Design review of a nanobody against translation initiation factor IF-1

A valine flanked by two glutamates marked the site on translation initiation factor IF-1, placing a hydrophobic side chain between acidic ones on a single strand. The binder was a nanobody, numbered here sequentially along its chain. All structures and binding effects were computational estimates, and only experiments could confirm them.

Target sequence: MAKKDGAIEVEGRVVEPLPNAMFRIELENGHKVLAHISGKMRQHYIRILPEDRVVVELSPYDLSRGRIVYRYK

Starting nanobody: QVQLQESGGGLVQAGGSLRLSCAASGSSGILLIMDWDRQAPGKQRELVATIGPLGRTKYADSVKGRFTISRDNAKNTVYLQMNSLKPEDTAVYYCNALDLAPDRPAVRYWGQGTQVTVSS

Modelled complex:
């Protein structure tokens, strides 16, 4: 039921950048997510570095994939 | 194994309020989504309210402004404050949660339900 409502936002830690503007994110329980930066963050020139704390919008249909939508600071 | 225990249901007069609670135990992962669904006799189960791990909420149109979902992540407990209750809110209310563990697919768990009956 709740998966069909779209975005699941969760906090994670940036582990490393990957090819094709992707990033490996690790959640507090060790779950790994491959994520790209959101268009809004790219538009504002937000840079993502290892160890940054971020909010990732997980796909309800593929929880190993997501979109970085916020960087804490 | 995640176990969900609902409480707080009962009989209440129209215009009244009830607060439902649902405590989760046994999670080895992150409870990504915690929801309240309801099912009235002869009707399909419907989503009432949902809350994510960072507190983002969504509500069914029929309950907006009257119901408030909240969660206490330290206690793995979700609440549903139901105000201005109507007879149409009469249903069995089910707590459910999506649990994400690090190395297996996410699993959705369901409580056994609690009856809410609103008399006119």
């Amino acid at each position: 039921m709740a998966k069909k409502d779209g975005a699941i936002e969760v906090e994670g830690r940036v582990v490393e950048p990957l090819p094709n503007a992707m990033f490996r994110i690790e959640l507090e329980n060790g779950h790994k997510v491959l994520a790209h930066i959101s268009g809004k963050m790219r538009q504002h020139y937000i840079r993502i570095l290892p160890e940054d704390r971020v909010v990732v919008e997980l796909s309800p249909y593929d929880l190993s994939r997501g979109r970085i939508v916020y960087r804490y600071k | 194994q995640v176990q969900l225990q609902e409480s707080g249901g009962g009989l209440v007069q129209a215009g009244g309020s009830l607060r439902l609670s649902c405590a989760a135990s046994g999670s080895s992962g992150i409870l990504l989504i915690m929801d309240w669904d309801r099912q009235a006799p002869g009707k399909q189960r419907e989503l009432v309210a949902t809350i994510g791990p960072l507190g983002r909420t969504k509500y069914a149109d029929s309950v907006k402004g009257r119901f408030t979902i909240s969660r206490d992540n330290a206690k793995n407990t979700v609440y549903l404050q139901m105000n201005s209750l109507k007879p149409e809110d009469t249903a069995v209310y089910y707590c459910n949660a999506l649990d994400l563990a690090p190395d297996r697919p996410a699993v959705r768990y369901w409580g056994q339900g609690t009856q809410v009956t609103v008399s006119s």

In the starting model, the binder's CDR2 met this strand, with Leu54 against target Glu9, Val10 and Val55, and Arg56 in a salt bridge with Glu9. In CDR1, Leu32 and Ile33 touched target Ile8, while Ile30 lay along target residues 27 to 29. In CDR3, Leu100 and Pro102 met target Asn29. Each candidate was made from, and compared with, the best design so far, called the reference.

Candidate 1. Mutating Gly52 to Gln in CDR2 improved predicted binding. Glycine had made no steady contact, whereas glutamine hydrogen-bonded to the backbone of target Ala7 and Glu9. Its amide probably supplied partners for exposed backbone groups that glycine could not reach. This candidate became the reference.

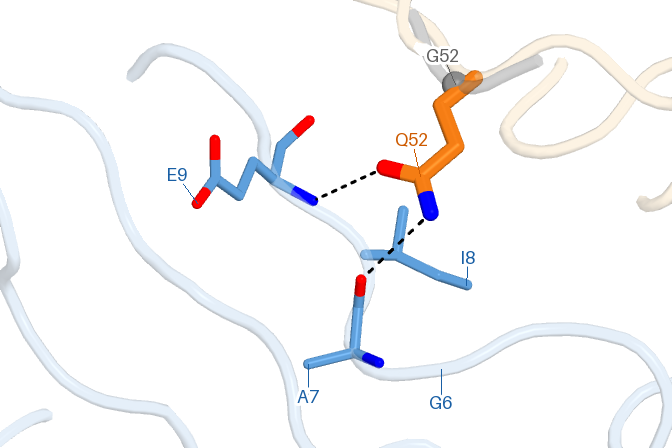
Gly52 to Gln beside target Gly6, Ala7, Ile8 and Glu9, with the old side chain gray, the new one orange and target residues blue. Each close-up shows one of several predicted models, with close polar atoms joined by dashes; the discussion ignores those that don't recur across predictions.

Candidate 2. Ile30 to Leu in CDR1, together with Leu54 to Asp in CDR2, was predicted to be very damaging. No reliable binding arrangement emerged, and both mutations were dropped. An aspartate near target Glu9 and Glu11 could have been repelled, but this pair could not show which change was responsible.

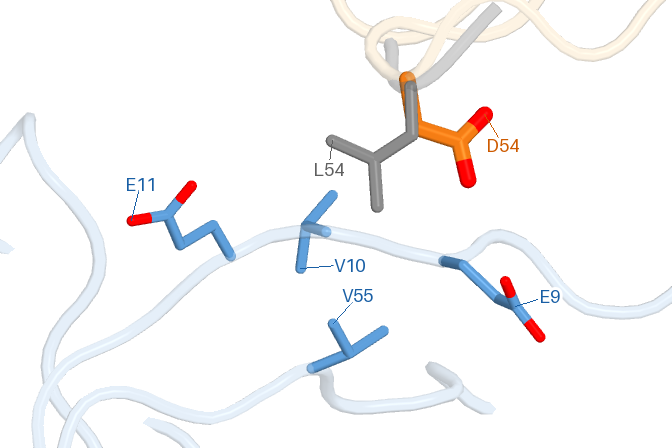
Leu54 to Asp near target Glu9, Val10, Glu11 and Val55, with the variant overlaid on the earlier design's pose.

Candidate 3. Pro102 to Arg in CDR3 left predicted binding essentially unchanged. Proline had rested against target Asn29 and Gly30. Arginine kept Gly30 and formed a backbone hydrogen bond with target His31, but brought its positive charge near target Lys32. These effects may have cancelled, and the reference stood.

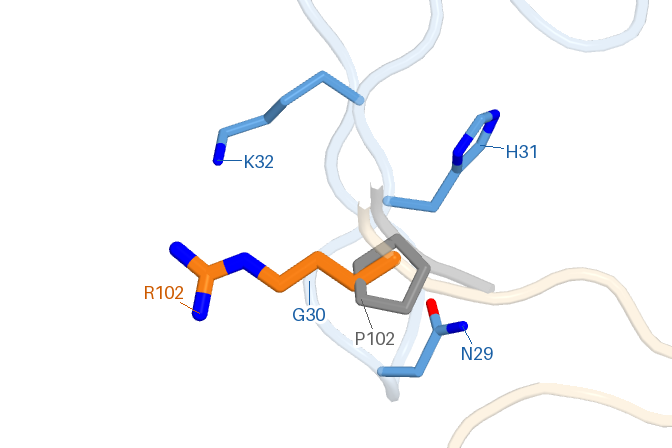
Pro102 to Arg beside target Asn29, Gly30, His31 and Lys32.

Candidate 4. With Leu54 to Tyr, the nanobody was a far poorer predicted binder. Leucine had fitted against target Glu9, Val10 and Val55, whereas the tyrosine variant could not be docked with confidence. A long, flat ring apparently suited this patch less than a compact aliphatic side chain. Leucine stayed.

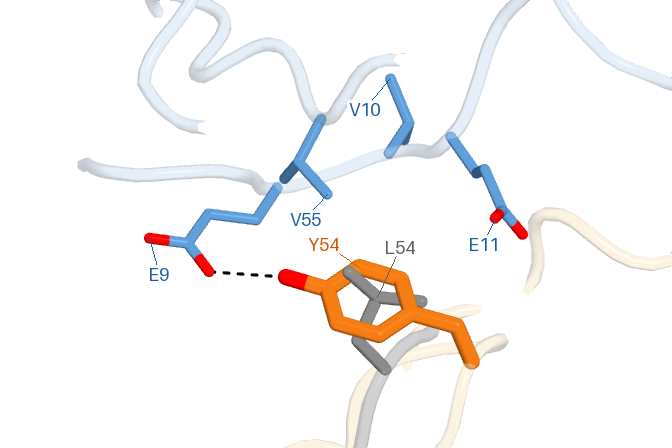
Leu54 to Tyr near target Glu9, Val10, Glu11 and Val55.

Candidate 5. Ile33 to Val in CDR1 and Asn96 to Val at the base of CDR3 were predicted to be harmless together. The shorter residue 33 still touched target Ile8 but no longer Asp5, and residue 96 had no steady contact in either form. Binder Leu32 lost target Leu63 and binder Pro102 lost target Gly30, at no evident net cost. Neither mutation was kept.

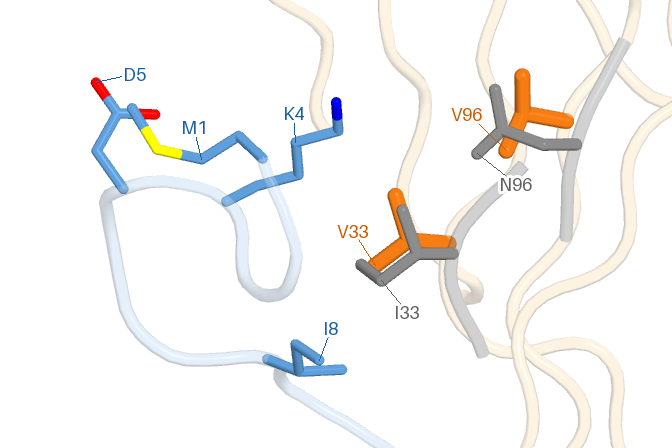
Ile33 to Val and Asn96 to Val, shown with target Met1, Lys4, Asp5 and Ile8.

Candidate 6. Pro53 to Ile in CDR2 was predicted to be helpful. Proline had touched target Ile8 and Val10, and isoleucine touched only Val10. Nearby, however, binder Leu32 gained target Val10 and binder Leu54 gained target Glu11. Removing the proline ring may have let the surrounding side chains settle more closely around the valine. This became the reference, carrying Gln52 and Ile53.

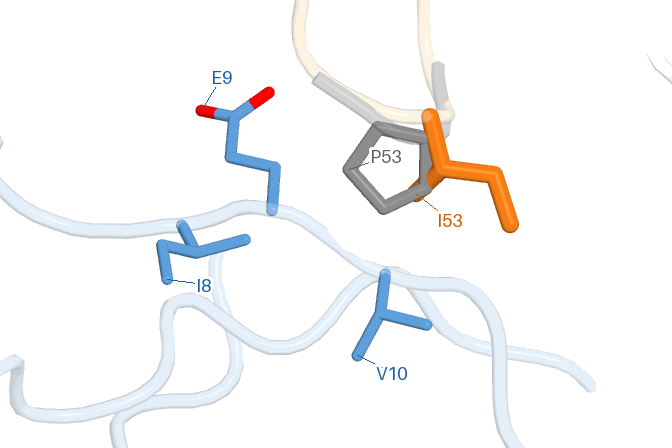
Pro53 to Ile beside target Ile8, Glu9 and Val10.

Candidate 7. The combination of Arg56 to Ser in CDR2 and Leu100 to Phe in CDR3 ranked far worse. Serine gave up the salt bridge to target Glu9. Phenylalanine kept target Leu63 but lost leucine's contact with His31 and its backbone hydrogen bond to Asn29. Binder Gly29 gained a backbone hydrogen bond to target Asn29, but binder Ile30 and Pro102 left that residue, and binder Leu32 left target Val10. Either mutation could have driven the decline, and both were discarded.

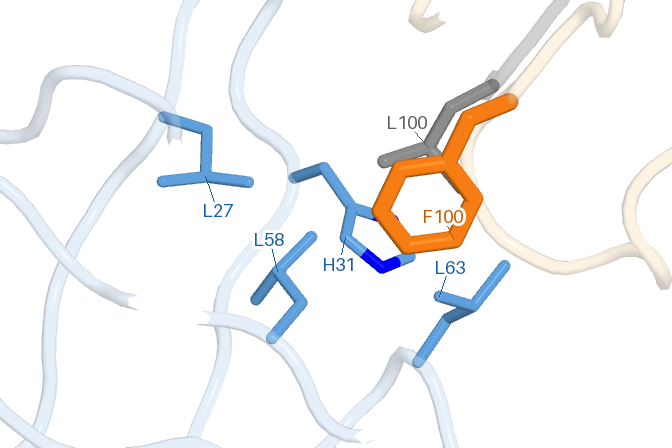
Leu100 to Phe among target Leu27, His31, Leu58 and Leu63.

Candidate 8. Ser28 to Tyr in CDR1, paired with Leu54 to Gln, sharply reduced predicted binding. Serine had only grazed target Asn29, and tyrosine found no steady partner. Glutamine retained target Glu9 and Val10 but lost Glu11 and Val55. Weaker hydrophobic packing at position 54 was a plausible cause, although the tyrosine could not be excluded. The reference was retained.

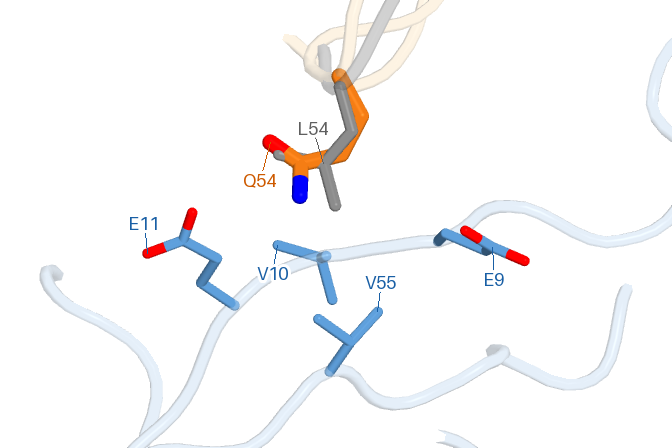
Leu54 to Gln beside target Glu9, Val10, Glu11 and Val55.

Candidate 9. Reverting Gln52 to Gly was predicted to be very harmful. Glutamine had bonded to the backbone of target Ala7 and Glu9 and leaned on Ile8, and without it the model gave no dependable pose. This agreed with candidate 1 and suggested that the side chain anchored CDR2 to the strand. Gln52 stayed.

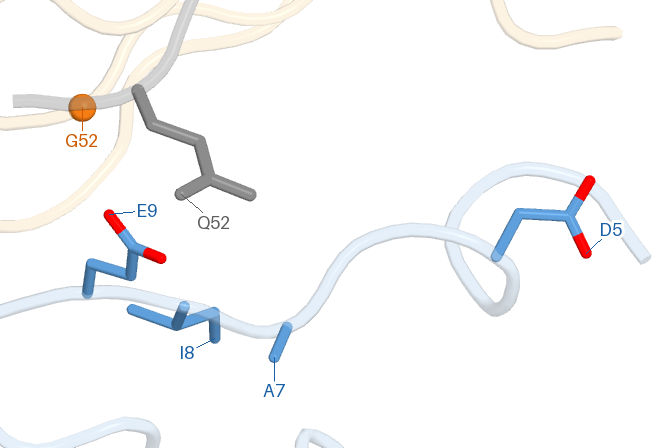
Gln52 to Gly near target Asp5, Ala7, Ile8 and Glu9.

Candidate 10. Ile30 to Met was predicted to be tolerated. Methionine covered target Leu27, Glu28 and Asn29 as isoleucine had, although binder Leu32 lost target Val10 and Leu58. The position seemed able to take another hydrophobic shape, but with no gain the mutation was not adopted.

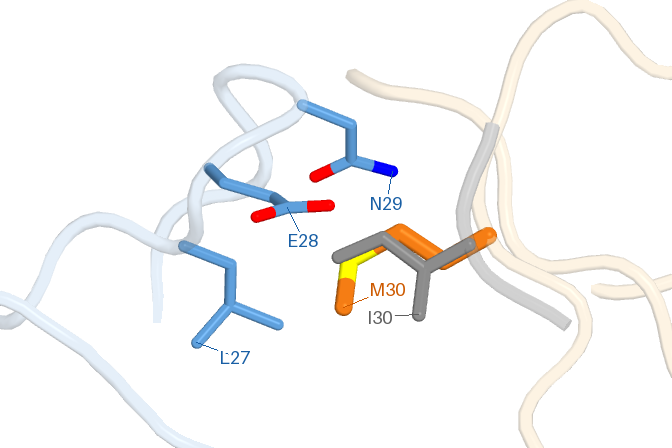
Ile30 to Met against target Leu27, Glu28 and Asn29.

Candidate 11. Leu54 to Asp, this time alone, ranked far worse. Leucine's packing on target Glu9, Val10, Glu11 and Val55 gave way to a complex that could not be modelled reliably. A carboxylate probably suited neither the valines nor the glutamates. The mutation was rejected, and it could by itself have accounted for candidate 2.

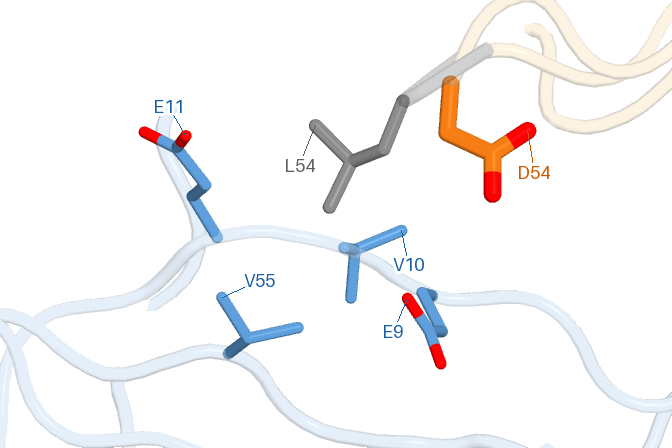
Leu54 to Asp near target Glu9, Val10, Glu11 and Val55.

Candidate 12. Leu54 to Arg gave a poorer predicted binder. Arginine still lay against target Glu9, Val10 and Val55, and added salt bridges to Glu9 and Glu11 and a hydrogen bond to Tyr72. Binder Arg108 and Ile33 gained target Asp5, which also came near the like-charged binder Asp35. However, binder Arg56 lost its bridge to target Glu9, and binder Leu32 lost target Val10. The new polar contacts apparently could not replace leucine's fit, so leucine remained.

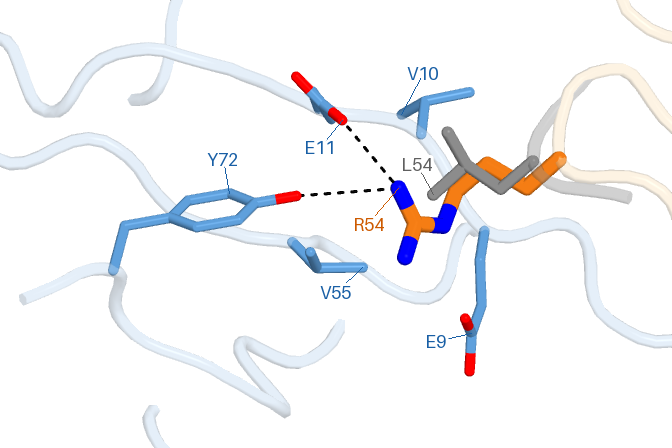
Leu54 to Arg among target Glu9, Val10, Glu11, Val55 and Tyr72.

Candidate 13. Predicted binding was reduced by Ala106 to Tyr in CDR3. Alanine had scarcely reached target Leu63. Tyrosine pressed against it, while binder Leu32 lost its own contact there. The added bulk may have disturbed existing interactions, and it was not kept.

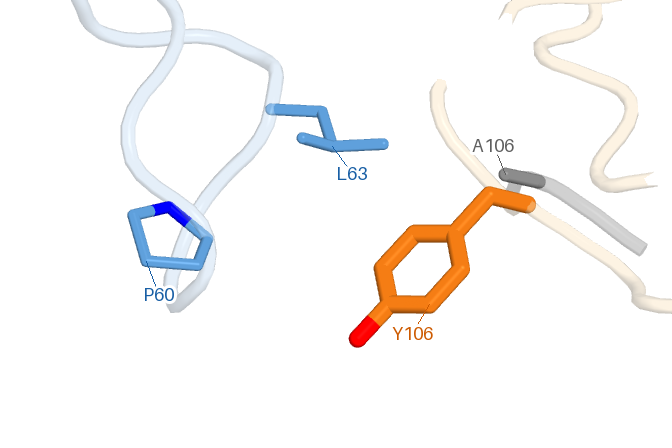
Ala106 to Tyr beside target Pro60 and Leu63.

Candidate 14. Ile33 to Ala, combined with Pro102 to Arg, was predicted to be advantageous. Alanine only brushed target Asp5 and Ile8, where isoleucine had packed on Ile8. Arginine again touched target Gly30 and made a backbone hydrogen bond with His31, close to Lys32. Binder Asp35 and framework Asp37 gained salt bridges to target Lys4, although Asp35 also neared target Asp5. Binder Leu32 lost target Leu63, and binder Gln52 lost its bond to target Glu9. A smaller residue 33 may have made room for the target's N-terminal segment. Arg102 had been neutral in an earlier reference, but Ala33 was never tested alone, so the credit belonged to the pair. Both entered the reference.

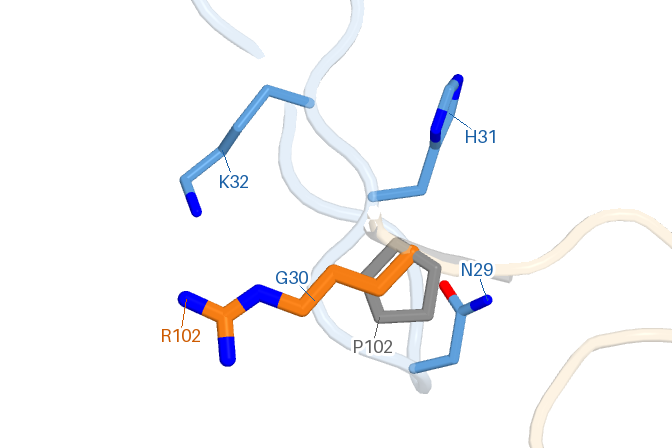
Pro102 to Arg beside target Asn29, Gly30, His31 and Lys32.

Candidate 15. Ser28 to Gly ranked about the same. Only a faint contact with target Asn29 disappeared, which suggested that this side chain contributed little. The reference kept serine.

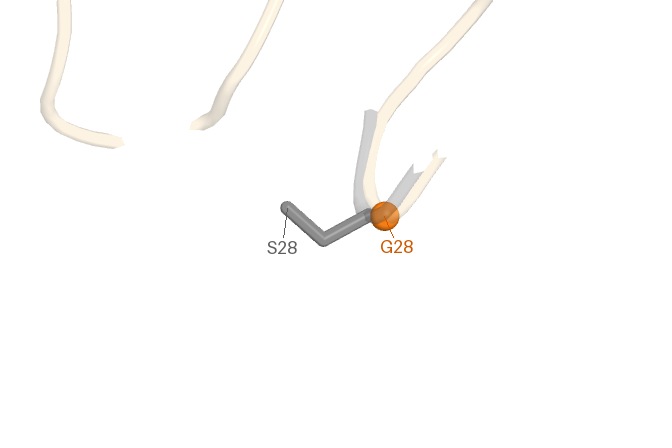
Ser28 to Gly, with no target residue close enough to be drawn.

Candidate 16. Ala106 to Ile was predicted to be harmful. Like tyrosine, isoleucine made fuller contact with target Leu63 while an interaction elsewhere vanished, here the backbone hydrogen bond between binder Arg102 and target His31. Both results suggested that extra bulk at this position unsettled the surrounding fit. Alanine stayed.

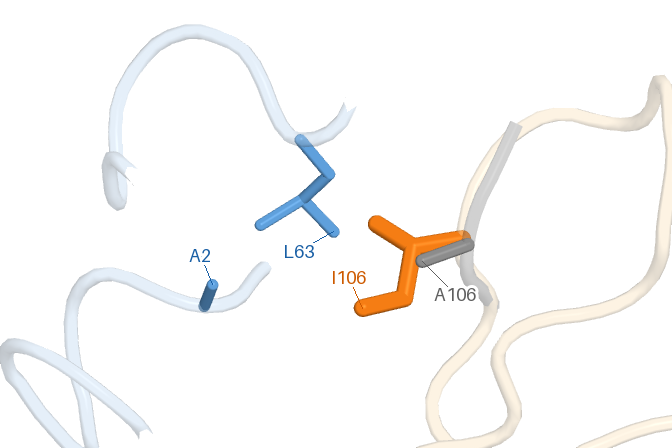
Ala106 to Ile near target Ala2 and Leu63.

Candidate 17. Leu54 to Tyr together with Arg102 to Pro greatly reduced predicted binding. Tyrosine held only target Glu9, losing Val10, Glu11 and Val55. Proline touched target Asn29 in place of Gly30 and His31. Binder Leu32 also lost target Val10, and binder Leu100 lost target Leu63. Given candidate 4, tyrosine was the likelier cause, though the proline may have contributed. Neither was carried forward.

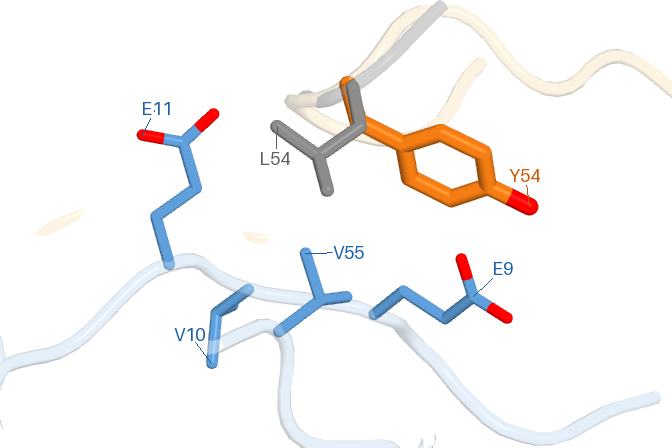
Leu54 to Tyr beside target Glu9, Val10, Glu11 and Val55.

Candidate 18. Ala101 to Val in CDR3 left predicted binding about unchanged. Both side chains merely skimmed target Asn29 and His31. The backbone hydrogen bond to His31 passed from binder Arg102, which now packed on it, to binder Asp103, and binder Gln52 regained its bond to target Glu9. These shifts brought no net benefit, and the reference stood.

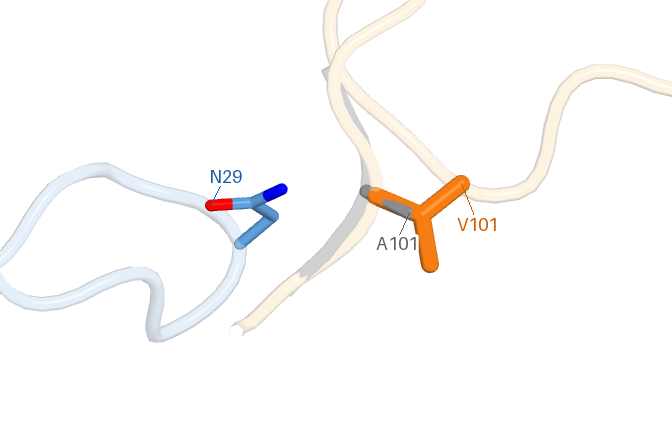
Ala101 to Val near target Asn29.

The best design overall was candidate 14, carrying Ile33 to Ala, Gly52 to Gln, Pro53 to Ile and Pro102 to Arg. It was a far better predicted binder than the starting nanobody, and its interface was modelled with confidence.

Final nanobody: QVQLQESGGGLVQAGGSLRLSCAASGSSGILLAMDWDRQAPGKQRELVATIQILGRTKYADSVKGRFTISRDNAKNTVYLQMNSLKPEDTAVYYCNALDLARDRPAVRYWGQGTQVTVSS

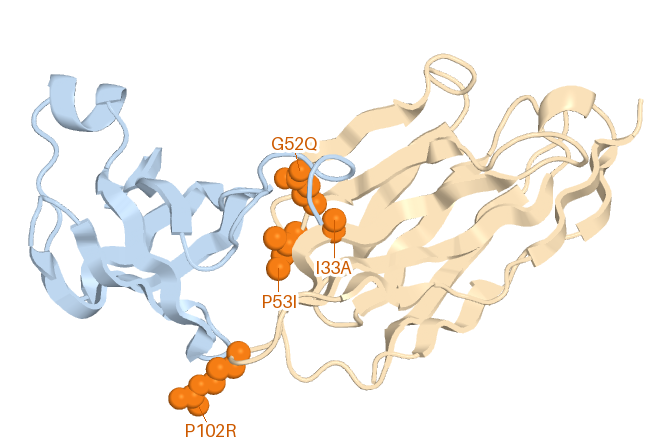
The whole final complex, with the target pale blue, the binder pale orange and side chains that differ from the start as orange spheres.

The predictions favored a binder anchored on the target strand around Val10. The clearest needs were glutamine at binder position 52, bonding to the target backbone, and leucine at 54, covering target Val10 and Val55 beside the glutamates. Isoleucine was preferred to proline at 53. Around this core, the favored design kept Leu32 on the target's hydrophobic residues, Arg56 paired with target Glu9 and Leu100 against target His31 and Leu63, although none of these was tested alone. Position 30 accepted isoleucine or methionine. Alanine at 33 with arginine at 102 was favored as a pair, accompanied by salt bridges from binder Asp35 and Asp37 to target Lys4.

The changes to avoid, by these predictions, were glycine at 52, charged or aromatic residues at 54 (and probably glutamine), bulky residues at 106, and the combination of Ser56 with Phe100. Added contacts at 54 and 106 did not pay when established ones were lost.